# Side-chain requirements of a minibinder against a Streptomyces I36 protein

The site on this Streptomyces protein of peptidase inhibitor family I36 poses a mixed chemical problem. Its strands and loops place aromatic and aliphatic side chains beside charged residues and polar backbone groups, so a binder must cover nonpolar surface without stranding polar atoms. The starting design is an 88-residue minibinder that meets the site with two helices.

Target: MRLAVKTAVAAAALASTAVLAAPGTASADPKDGILSNCAEGKICLFDGHNYTGDLLQLDPVNTPDIGWAWNDRAGSVWNRSGDEACIWTDAGYNGRFYSIPAGATQELLFLYDNAVSSISVNQCGG

Starting binder: QNPIDPEGVFERALRQNFIQAAAQVKSEGEMRELYGELRDSLKEMKKKFGENVRQLLRSRGKPGLDFDDDDELEEFARDFIDEVLASQ

Every structure and outcome here comes from computational prediction, with no laboratory measurement. Each mutant is compared with the template, the best design so far, and mutations always refer to the binder.

## 1. N17Q

Asn17, in helix 1, lies against target Tyr98, Leu109 and Tyr112 and hydrogen-bonds to the backbone of Glu107 and Leu109. With N17Q, the predicted association seems to hold, and the template is unchanged. Gln17 keeps both hydrogen bonds, although the pose shifts, its packing against Leu109 lapses and binder Ala13 leaves Glu107. The retained amide probably makes the extra length tolerable.

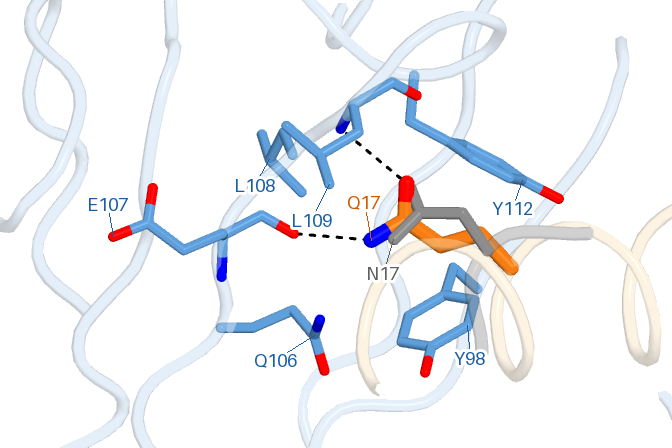
N17Q, with the old side chain in gray, the new one in orange and target residues, including Tyr98, Glu107, Leu109 and Tyr112, in blue. These views use one predicted model apiece and draw its polar contacts as dashes; the discussion ignores those that don't recur across predictions.

## 2. Q16Y

Gln16, in helix 1, only grazes target Tyr98. Q16Y probably leaves the modelled binder attached less tightly. No reliable pose emerges, so contacts cannot explain the loss.

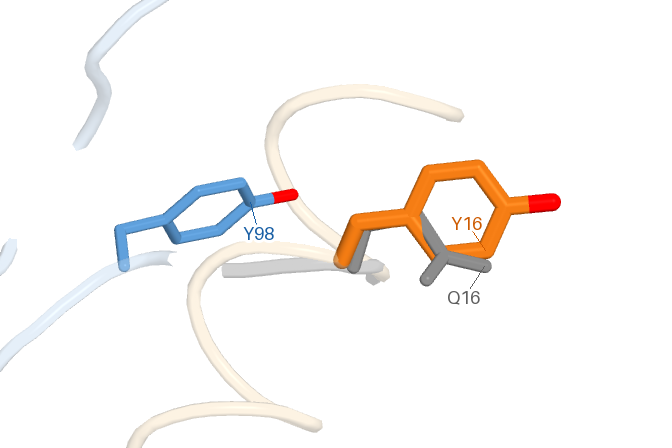
Q16Y overlaid on the template pose, beside target Tyr98.

## 3. Q16F

The same glutamine, at the edge of target Tyr98, becomes phenylalanine. According to the prediction, Q16F makes the binder much worse at holding the target. Its placement is uncertain, but the two aromatic mutants together suggest that a flexible polar side chain suits this position better than a ring.

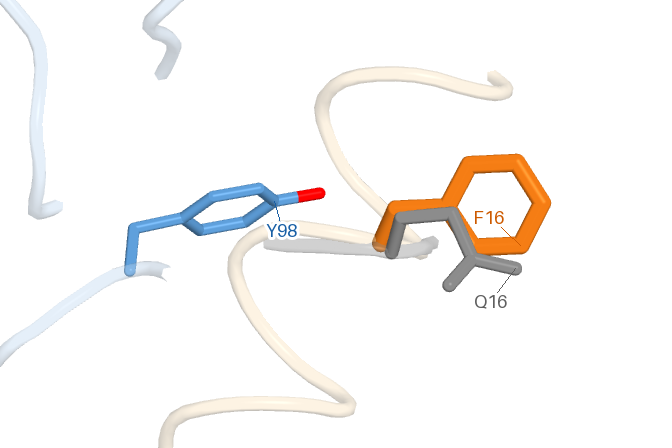
Q16F overlaid on the template pose, beside target Tyr98.

## 4. A21E

Ala21, in helix 1, lightly contacts target Arg96, Leu111 and Tyr112. Set against the template, A21E is predicted to underperform. The bound geometry is unresolved. Despite the nearby arginine, a carboxylate may be too bulky or too costly to strip of water here.

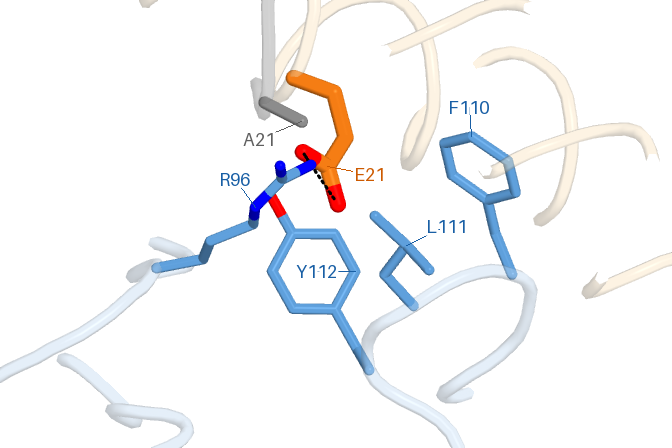
A21E with target Arg96, Phe110, Leu111 and Tyr112.

## 5. L42S

Leu42, in helix 2, rests on target Phe110. With L42S, the computed association appears about the same, and the template stays. Ser42 makes no lasting contact, but in the shifted pose binder Gln16 hydrogen-bonds to target Gln106, while binder Asn17 and Gln20 reach target Phe110 and Tyr112, respectively. These gains may offset the missing leucine.

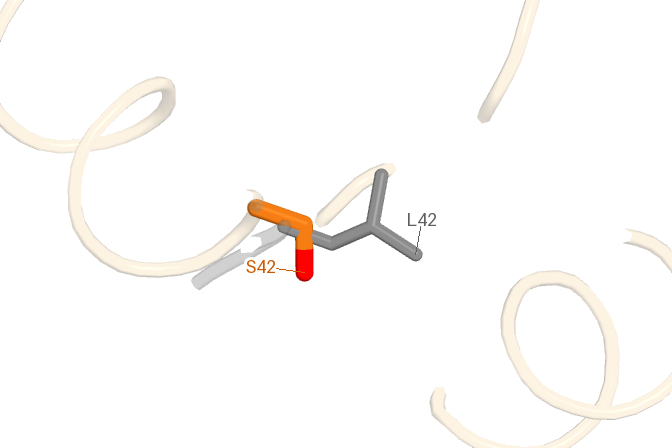
L42S, with the template overlaid on the mutant pose and no target residue near enough to draw.

## 6. L34E

Leu34, in helix 2, contacts target Leu111. L34E is expected to leave the binder attached far less tightly. The prediction settles on no dependable arrangement. A plausible cause is the placement of a charge against nonpolar target surface.

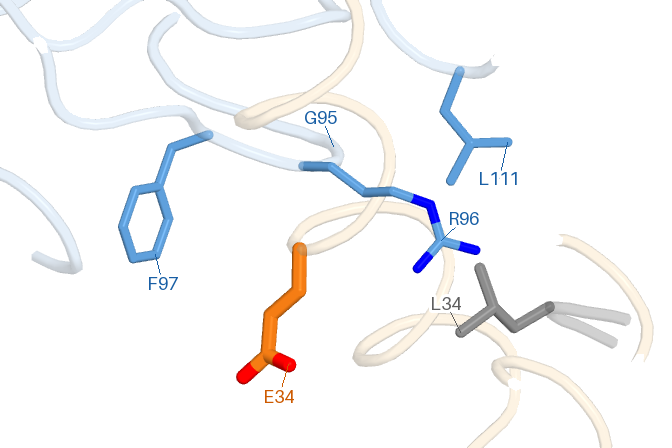
L34E overlaid on the template pose, near target Arg96, Phe97 and Leu111.

## 7. A13I

Ala13, in helix 1, sits against target Glu107. According to the prediction, A13I weakens the binder's hold. Ile13 touches both Glu107 and Leu109, but the binder moves: its Leu14 leaves target Leu109, its Asn17 loses the hydrogen bond to that residue, and its Lys48 stops packing against target His49. The added bulk seems to displace more useful contacts.

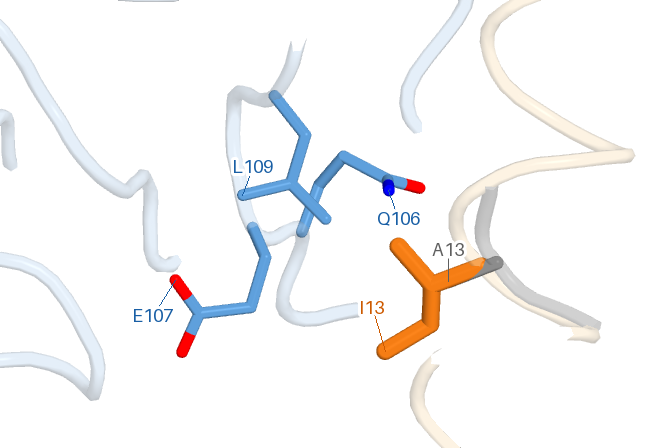
A13I near target Gln106, Glu107 and Leu109, with the template overlaid on the mutant pose.

## 8. F18W

Phe18, in helix 1, meets target Phe110. Relative to the template, F18W is predicted to fall short. Trp18 still touches Phe110, but the pose shifts and binder Lys48 loses its packing against target His49. The larger ring may fit this space less well.

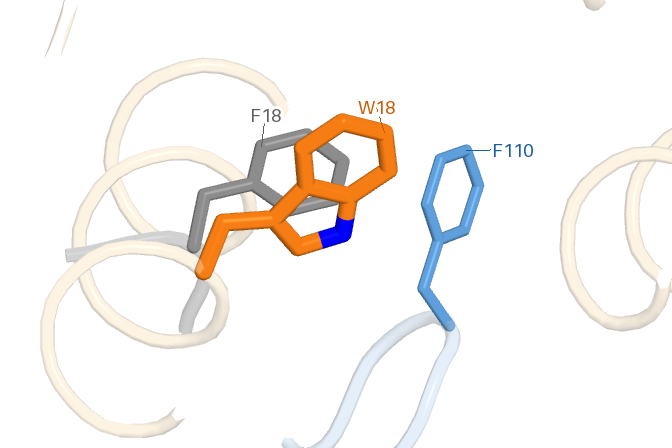
F18W beside target Phe110.

## 9. Q20L

Gln20, in helix 1, lies along target Tyr98 and hydrogen-bonds to the backbone of target Ser99. With Q20L, the modelled association seems to deteriorate sharply. No trustworthy pose is available, but leucine cannot form that hydrogen bond, which likely contributes.

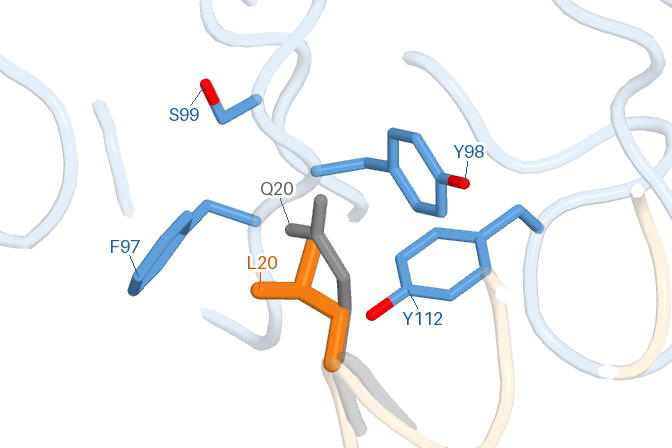
Q20L overlaid on the template pose, with target Phe97, Tyr98, Ser99 and Tyr112.

## 10. N17Y

Tyrosine replaces Asn17, whose amide engages the target backbone at Glu107 and Leu109. N17Y probably leaves the predicted complex much weaker. The binder cannot be placed with confidence. The ring presumably crowds the site while removing the amide's hydrogen bonds.

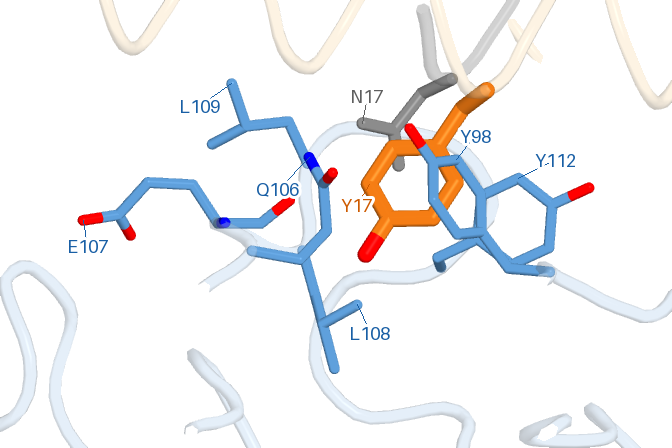
N17Y overlaid on the template pose, among target Tyr98, Glu107, Leu109 and Tyr112.

## 11. A21G

This mutation removes the Ala21 methyl group, which lies just within reach of target Arg96, Leu111 and Tyr112. According to the prediction, A21G makes the binder worse at holding the target. The pose is uncertain, though glycine may loosen helix 1 and give up some packing. Alanine thus outranks both a smaller and a larger replacement.

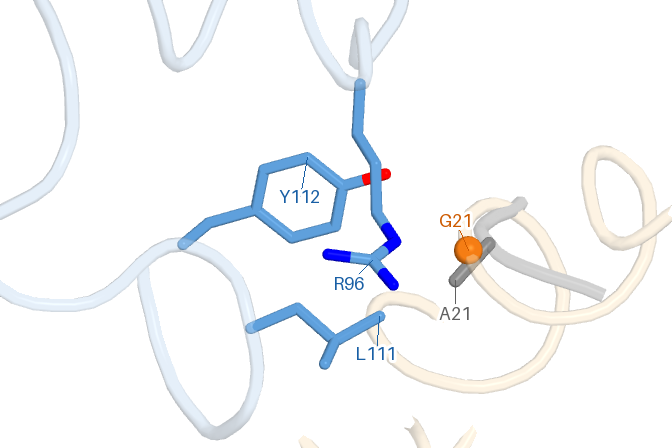
A21G with target Arg96, Leu111 and Tyr112.

## 12. F18I

Isoleucine replaces the Phe18 ring that contacts target Phe110. F18I is predicted to outperform the template by a wide margin, and this mutant becomes the template. Ile18 keeps the contact in a shifted pose, where binder Asn17 also reaches Phe110. A smaller aliphatic side chain probably lets the helix seat better. Binder Lys48 loses its packing against target His49, as in F18W, so that loss does not explain the opposite outcomes.

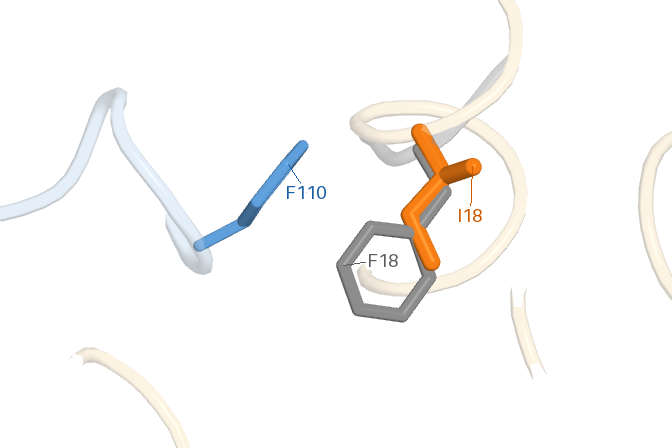
F18I beside target Phe110, with the preceding design overlaid on the mutant pose.

## 13. L34W

In the current template, Leu34 contacts target Phe110. With L34W, the predicted association seems to hold steady, and leucine is retained. Trp34 spans target Phe110 and Leu111. Binder Gln20 and Ala21 gain contacts with target Tyr112, and binder Glu30 forms a salt bridge with target Arg96, while binder Asn17 and Glu37 lose some packing. Taken with L34E, this suggests that the position tolerates bulk better than negative charge.

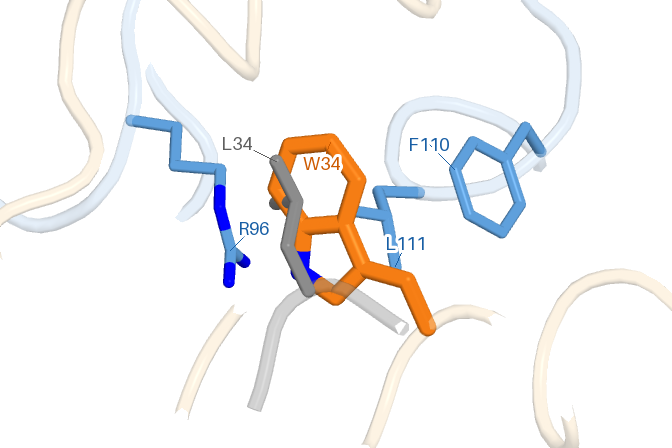
L34W with target Arg96, Phe110 and Leu111.

## 14. N17E

Asn17 now touches target Tyr98, Leu109, Phe110 and Tyr112, with its backbone hydrogen bonds intact. N17E is expected to leave the binder attached less tightly. Glu17 is modelled bonding to the target backbone at Leu109, Phe110 and Leu111, but no longer at Glu107. Binder Leu14 leaves target Leu109, and binder Gln24 loses a hydrogen bond to target Tyr112. An amide both donates and accepts hydrogen bonds whereas a carboxylate only accepts, which may force this rearrangement.

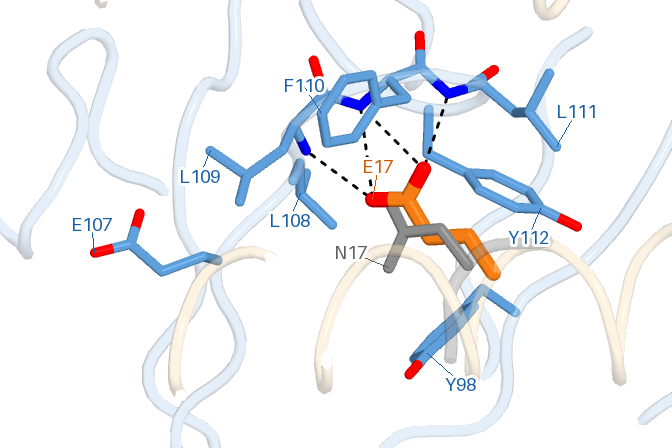
N17E among target Tyr98 and residues Glu107 through Tyr112.

## 15. N17R

Arginine replaces the same asparagine, the partner of the target backbone at Glu107 and Leu109. According to the prediction, N17R greatly weakens the binder's hold. No credible pose results. Like tyrosine, arginine is probably too large to reproduce the amide's interactions.

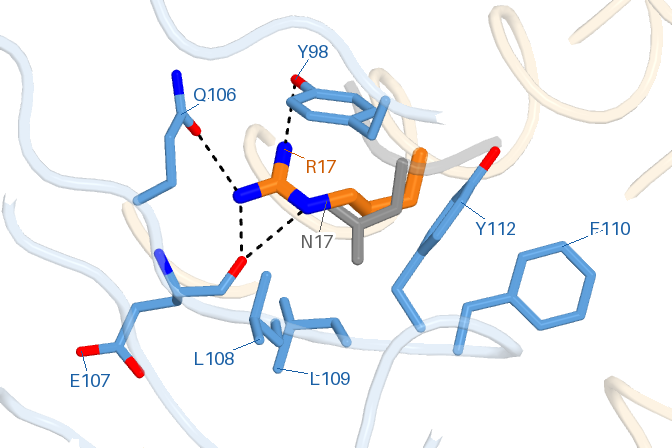
N17R among target Tyr98, Glu107, Leu109, Phe110 and Tyr112.

## 16. D5M

Asp5, in the loop before helix 1, has no persistent target contact. D5M is predicted to outperform the template and is carried forward alongside F18I. Met5 lies against target His49 and Glu107. New hydrogen bonds join the backbone of binder Ile4 to target Asn50, and binder Gln16 to target Gln106. Binder Asn17 trades target Phe110 for Leu108, and binder Glu37 leaves target Leu111. Methionine probably anchors the loop, and removing a negative charge near Glu107 may also help.

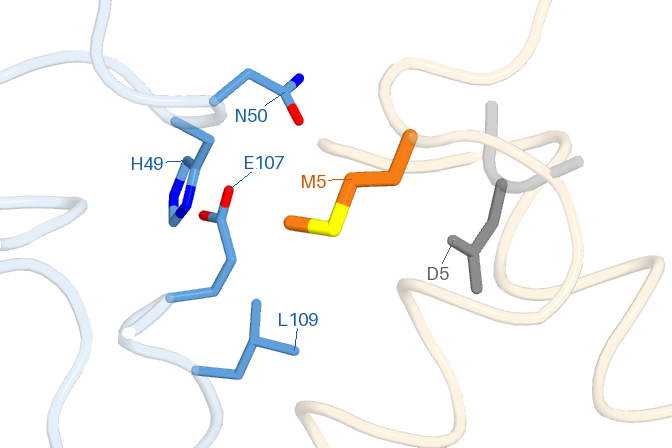
D5M with target His49, Asn50, Glu107 and Leu109.

## 17. I18V

Ile18, which rests against target Phe110, is shortened by one carbon. With I18V, the computed association seems essentially unchanged, and the template keeps isoleucine. Val18 preserves the contact, suggesting that either compact branched side chain suffices.

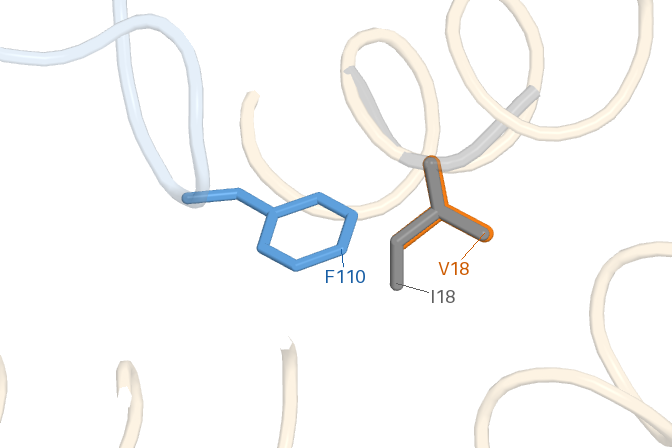
I18V beside target Phe110.

## What the target favors

The best design carries D5M and F18I. It ranks far above the starting binder, and its interface is predicted with confidence.

Final binder: QNPIMPEGVFERALRQNIIQAAAQVKSEGEMRELYGELRDSLKEMKKKFGENVRQLLRSRGKPGLDFDDDDELEEFARDFIDEVLASQ

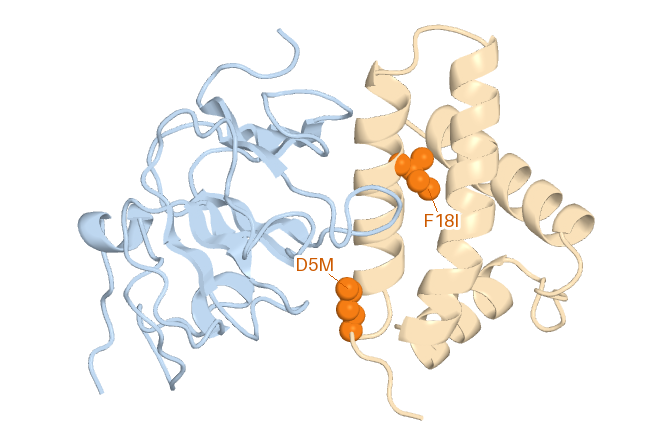
The final complex, with the target in pale blue, the binder in pale orange and the side chains introduced by D5M and F18I as orange spheres.

The predictions favor a helix 1 that presents amides to the target backbone: binder Asn17 to Glu107 and Leu109, and binder Gln20 to Ser99. Glutamine also serves at position 17. Binder Gln24 makes a similar bond to target Phe97, and binder Glu37 and Lys48 form salt bridges with target Arg96 and Asp113, respectively, although these three positions are untested.

Against target Phe110, the predictions favor isoleucine or valine over an aromatic ring at binder position 18, with leucine or tryptophan at 34. Elsewhere on the binder they prefer methionine at 5 and alanine at 13 and 21, while position 42 tolerates serine. They disfavor aromatic rings at 16, tyrosine or charged residues at 17, leucine at 20, isoleucine at 13, glycine at 21, and glutamate at 21 or 34.